# A nanobody against a Thermoprotei lipoate–protein ligase

The target, a lipoate–protein ligase from Thermoprotei (possibly one domain of it): MVEVEVTCRETFRSSKGKTVTVTAVIREGRVVEARLTGDFFVSDDSLFERLEATLSGRDCEGLKSLRLPRVLIGADEGEVVRALLRCLNC

The starting nanobody: EVQLVESGGGLVQTGGSLRLSCTASGSISIFYLMGWYRQVPGTQYELVAGIVSDGSTFYEDSVKGRFTISRDNAKNTLYLQMNSLKPEDTGMYYCAGRPKESRPPSWGQGTQVTVSS

The target offered a helical face bearing Ser46, Glu49, Arg50, Glu52 and Ala53, flanked by a strand carrying Glu33 to Arg35 and a loop running from Ser56 to Asp59. The binder approached with its three binding loops, CDR1 to CDR3, and part of its framework. Numbering is sequential along each chain, not by an antibody scheme.

All structures and binding changes came from a computational model of the interface, and none was measured. Each variant was compared with the reference, the best design up to that point, initially the starting nanobody.

## CDR3 and the target's strand

With Tyr59 to His, Arg98 to Gln and Arg103 to Lys in place, the binder was predicted to underperform the reference. No reliable pose emerged. In CDR3, Arg98 had formed a salt bridge with the target's Glu52 and a hydrogen bond to its Ala34 backbone, while Arg103 only grazed the strand. Tyr59, in CDR2, had bonded through its backbone to the target's Arg50. Losing the salt bridge was a plausible but unisolated cause.

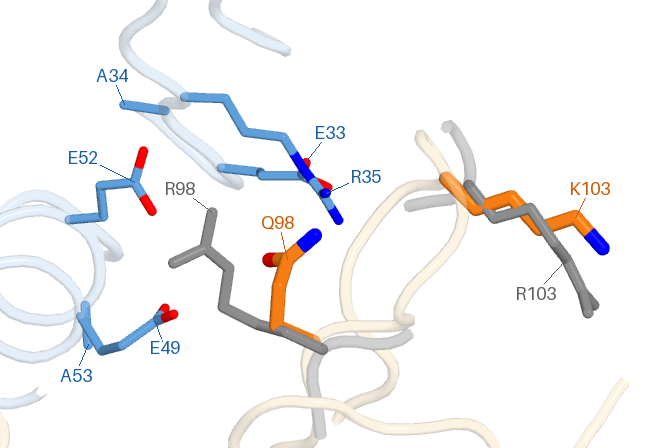
Arg98 to Gln and Arg103 to Lys, overlaid on the reference pose near the target's Glu33, Arg35 and Glu52, with old side chains gray, new ones orange and target residues blue. Throughout, dashed lines are the polar contacts of just the one model drawn; a bond that most other predictions lack is treated as absent in the text.

When Pro99 to Asp, Pro104 to Ser and Pro105 to Ala were introduced, the modelled complex was weaker, and its geometry uncertain. The backbone of Pro99 had hydrogen-bonded to the target's Arg35. Pro105 had rested against the target's Glu33, which Pro104 brushed. Prolines restrict backbone motion, so replacing all three may have loosened CDR3.

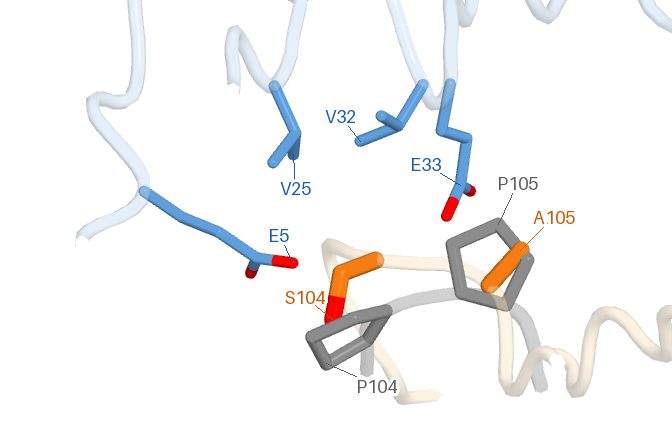
Pro104 to Ser and Pro105 to Ala, beside the target's Val25, Val32 and Glu33.

Ser56 to Leu, Lys100 to Trp and Glu101 to Tyr together raised a flag for possible loss of predicted affinity. The binder could not be placed with confidence. Its Ser56, in CDR2, had skimmed the target's Ser46, while the Lys100 backbone bonded to the target's Arg35 and Glu101 lay just within reach of it. Bulky replacements may have fitted these polar margins poorly.

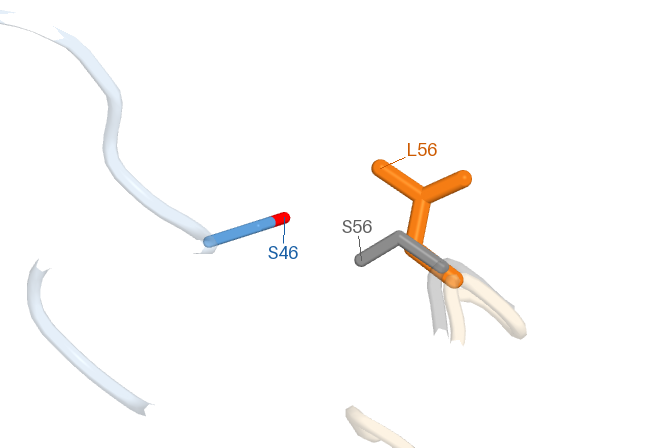
Ser56 to Leu, overlaid on the reference pose near the target's Ser46.

The combination of Phe58 to Tyr, Arg98 to Asn and Pro99 to Glu was likely a setback for predicted binding. It yielded no dependable pose. Phe58, in CDR2, had lain against the target's Arg50. Asparagine could not reproduce the salt bridge of Arg98, and glutamate removed the ring of Pro99, but the contributions could not be separated.

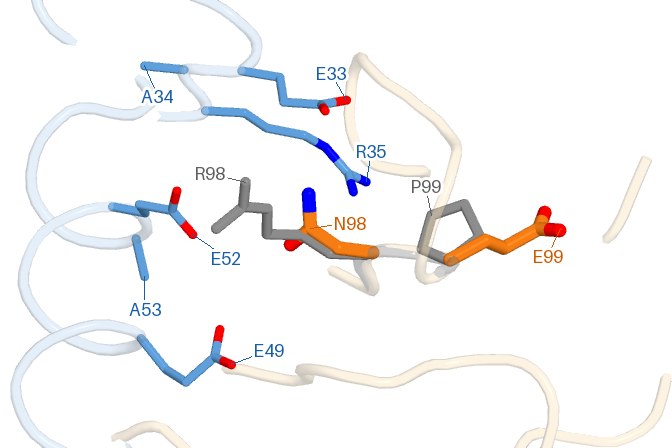
Arg98 to Asn and Pro99 to Glu, overlaid on the reference pose near the target's Arg35 and Glu52.

## CDR2, CDR3 and the helical face

The variant carrying only Phe58 to Tyr, modelled with the target, was seemingly a weaker binder. Its placement was unresolved. Tyrosine retained the ring that had met the target's Arg50, so the added hydroxyl may have lacked room or a hydrogen-bonding partner.

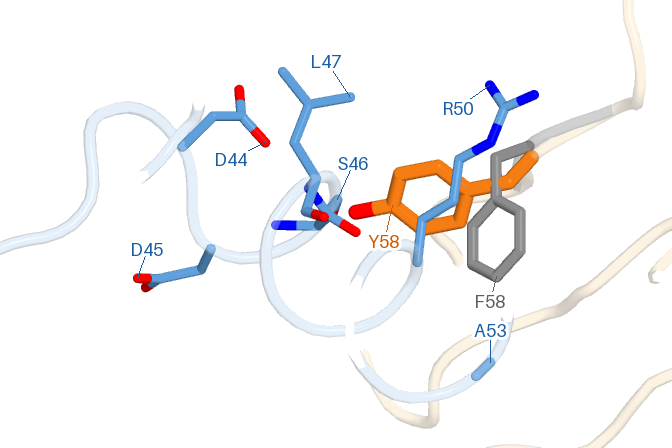
Phe58 to Tyr, overlaid on the reference pose near the target's Ser46, Arg50 and Ala53.

Our calculations indicated that Val52 to Leu, in CDR2, was roughly neutral toward complex formation. Valine had scarcely reached the target's Glu49, whereas leucine packed against both Glu49 and Ser46. Framework Gln44 gained contact with the target's Arg58 but lost a hydrogen bond to its Asp59 backbone. Extra hydrocarbon against polar partners apparently offered little, and the change was not kept.

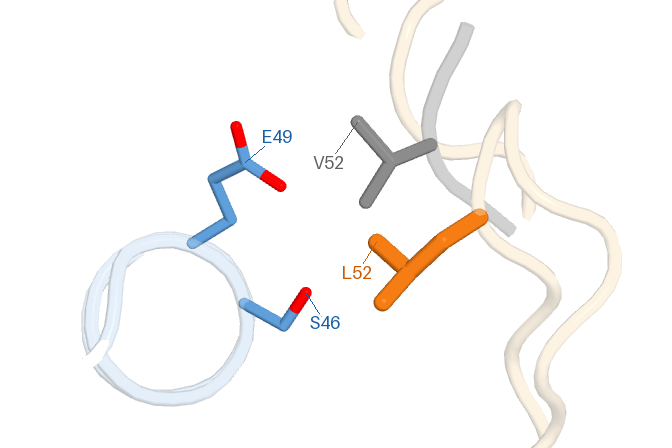
Val52 to Leu, beside the target's Ser46 and Glu49.

With Arg98 to Tyr in place, the binder fell short of the reference in the prediction. No convincing pose was found. This change isolated position 98, and suggested that an uncharged aromatic ring could not replace a flexible cation paired with the target's Glu52, even though the arginine lay close to the like-charged target Arg35.

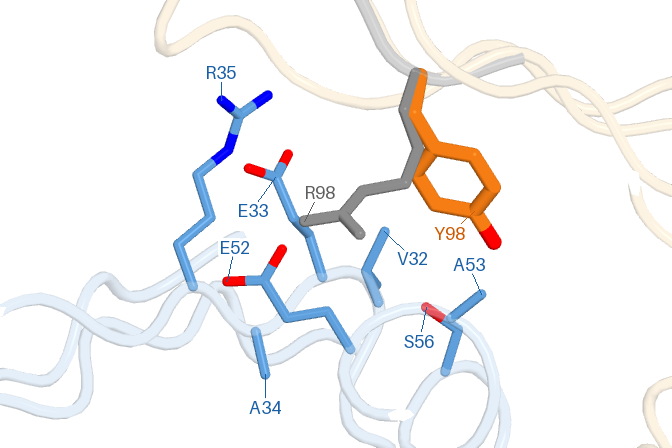
Arg98 to Tyr, overlaid on the reference pose near the target's Ala34, Arg35 and Glu52.

When Tyr59 to Trp, Arg98 to Leu and Pro105 to Thr were introduced, the computed association was weaker. The docking arrangement was again unclear. Leucine offered no charge for the target's Glu52, which might have sufficed, although the backbone bond from Tyr59 to target Arg50 and the packing of Pro105 on target Glu33 were also at stake.

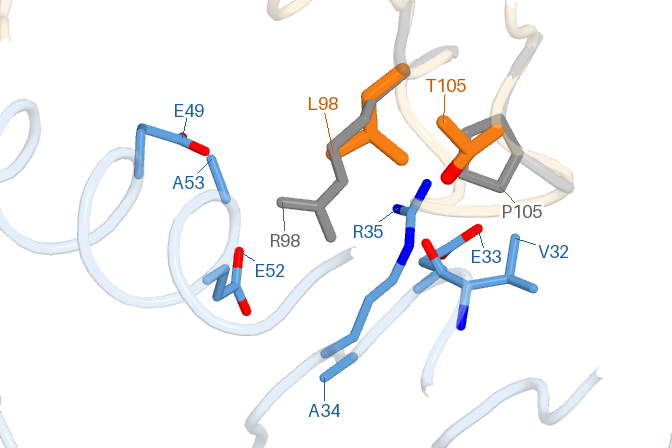
Arg98 to Leu and Pro105 to Thr, overlaid on the reference pose near the target's Glu33 and Glu52.

Val52 to Leu, Pro99 to Gly and Ser102 to Thr were jointly flagged for a possible gain in predicted affinity. Leu52 again met the target's Ser46 and Glu49. Gly99 preserved the backbone bond to the target's Arg35, which Thr102 now grazed. Arg98 gained packing against the target's Ala53, and Gln44 against its Arg58. Since leucine alone had been neutral, the CDR3 changes probably contributed, perhaps by letting the loop settle. This variant became the reference.

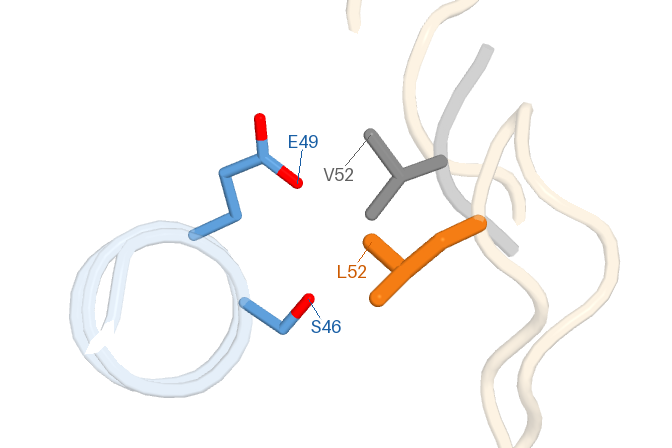
Val52 to Leu in the combined variant, with the target's Ser46 and Glu49.

Leu52 to Gln was likely a large improvement in modelled binding. Glutamine kept the packing against the target's Ser46 and added hydrogen bonds to the Ser46 backbone and to Glu49. Its amide apparently satisfied polar groups that leucine could only cover. Pro104 also gained contact with the target's Val25, while Tyr59 lost its bond to target Arg50. The change was carried forward.

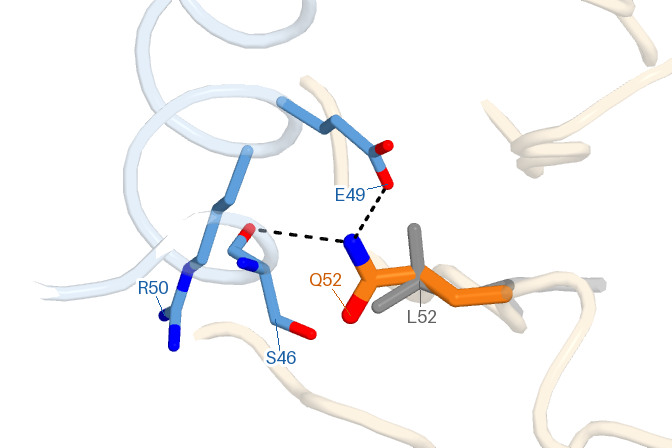
Leu52 to Gln, beside the target's Ser46, Glu49 and Arg50.

## CDR1 and CDR2 around the target's Glu49 and Arg50

The Tyr32 to Trp variant, altered in CDR1, appeared in the model to be a much weaker binder. It had no trustworthy pose. In the reference, Tyr32 packed against the target's Glu49 and hydrogen-bonded to its Arg35. The larger indole, lacking a hydroxyl, may have been unable to serve both partners.

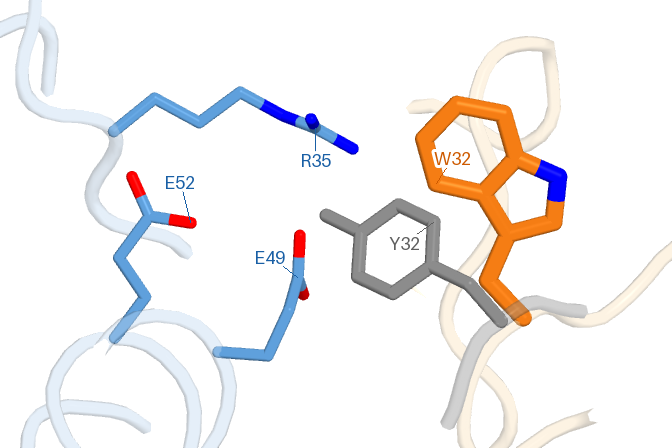
Tyr32 to Trp, with the target's Arg35, Glu49 and Glu52.

Our calculations indicated that Phe58 to Tyr, now made in the Gln52 reference, strongly disfavored complex formation. The binder again found no secure placement. A repeat in a different background strengthened the inference that the contact with the target's Arg50 suited an unsubstituted ring.

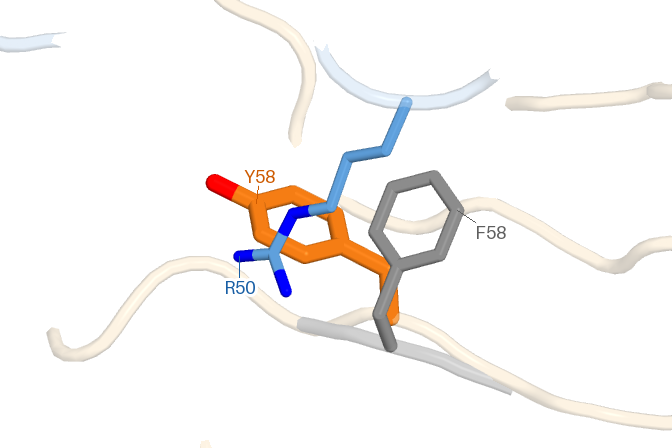
Phe58 to Tyr, overlaid on the reference pose beside the target's Arg50.

With Asp54 to Ser in place, the binder was predicted to outperform the reference. This CDR2 aspartate had only brushed the target's Ser46, and serine made no persistent contact, but Tyr59 recovered its backbone bond to the target's Arg50. Removing a negative charge near a face bearing target Glu49 may have helped, though direct contacts did not explain the gain. This variant became the reference.

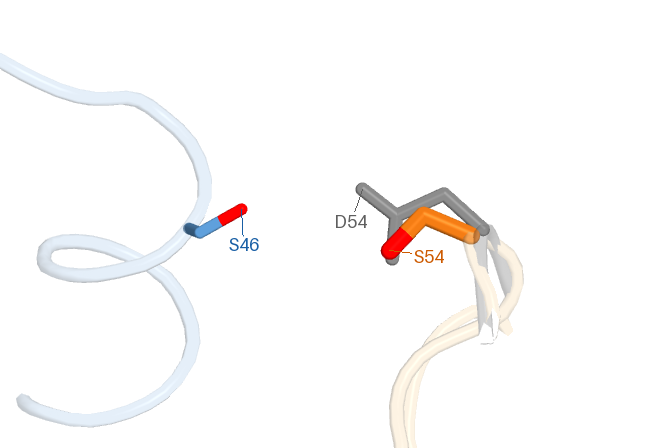
Asp54 to Ser, near the target's Ser46.

## Contacts around the target's Ala53

When Arg98 to Asn was introduced alone, the predicted complex was far weaker. No pose could be assigned reliably. By now Arg98 formed salt bridges with the target's Glu33 and Glu52, bonded to its Ala34 backbone and packed against its Ala53. A short, neutral amide presumably had neither the reach nor the charge for this role.

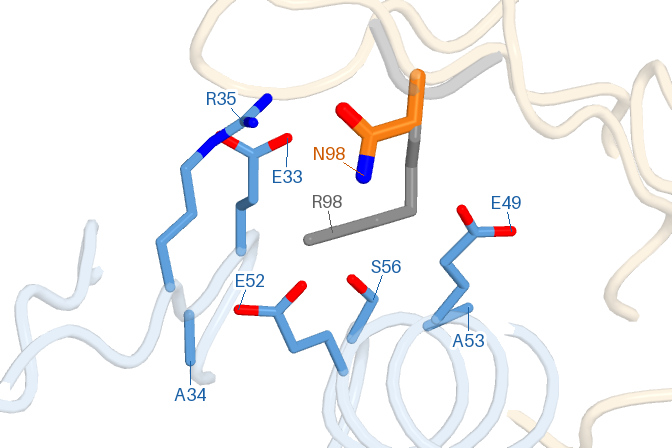
Arg98 to Asn, overlaid on the reference pose near the target's Glu33, Ala34, Glu52 and Ala53.

Leu33 to Ile, in CDR1, drew a flag for a possibly large loss of computed affinity. The model settled on no clear pose. Leucine had fitted against the target's Glu49 and Ala53. Its isomer is similarly hydrophobic but branches nearer the backbone, so shape was the likely difficulty.

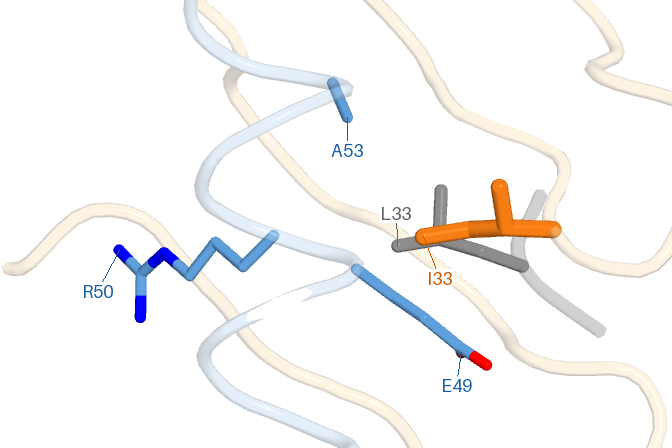
Leu33 to Ile, with the target's Glu49, Arg50 and Ala53.

Gln52 to Asn, Arg98 to Asn and Pro104 to Ser together were likely a major setback for predicted binding. The arrangement of the complex was left in doubt. Shortening Gln52 risked its bonds to the target's Ser46 and Glu49, and Pro104 had packed against the target's Val25 and Glu33. Because Asn98 alone had fared very poorly, the other two changes could not be judged.

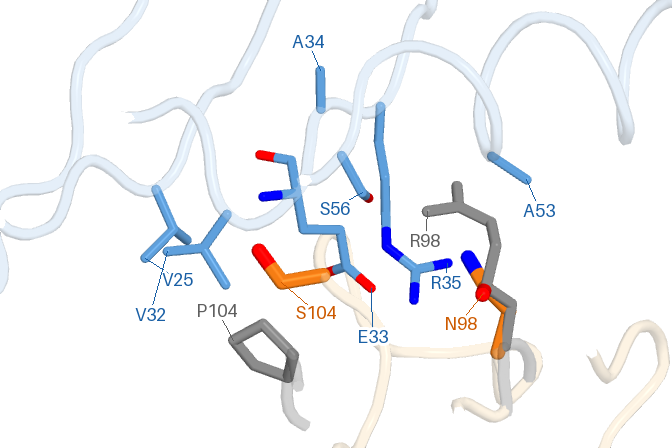
Arg98 to Asn and Pro104 to Ser, overlaid on the reference pose near the target's Val25, Glu33 and Ala34.

## The interface as a whole

The best design carried Val52 to Gln, Asp54 to Ser, Pro99 to Gly and Ser102 to Thr. It was predicted to bind far better than the starting nanobody, with moderate confidence in its modelled interface.

Its sequence: EVQLVESGGGLVQTGGSLRLSCTASGSISIFYLMGWYRQVPGTQYELVAGIQSSGSTFYEDSVKGRFTISRDNAKNTLYLQMNSLKPEDTGMYYCAGRGKETRPPSWGQGTQVTVSS

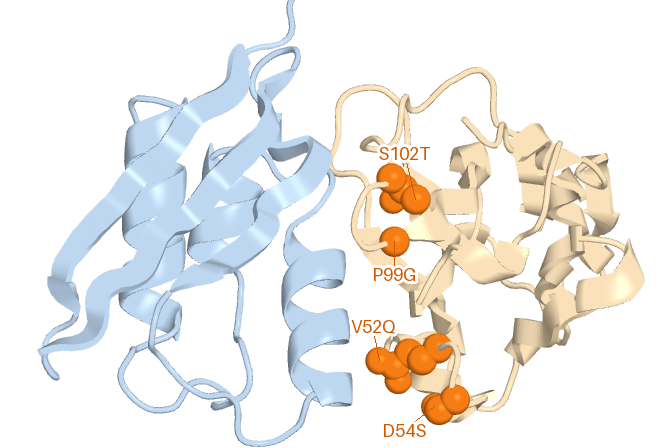
The whole final complex, with the target pale blue, the binder pale orange and the side chains that differ from the start as orange spheres.

The predictions favored a long cation, arginine, at binder position 98 to pair with the target's Glu33 and Glu52, and glutamine at 52 to hydrogen-bond with its Ser46 and Glu49. Against the helical face, they favored keeping the binder's Tyr32, Leu33 and Phe58. Serine was preferred to aspartate at 54, while Gly99 and Thr102 were supported only in combination with other changes. Framework Tyr37, Tyr45, Leu47 and Trp107 also met the target but were never varied.

The calculations argued against removing the charge at binder position 98, enlarging the ring at 32, moving the branch at 33 or adding a hydroxyl at 58. Replacing Pro104 or Pro105 was disfavored too, though only ever alongside other changes. Overall, the modelled target preferred matched polar groups and precise shape to added bulk.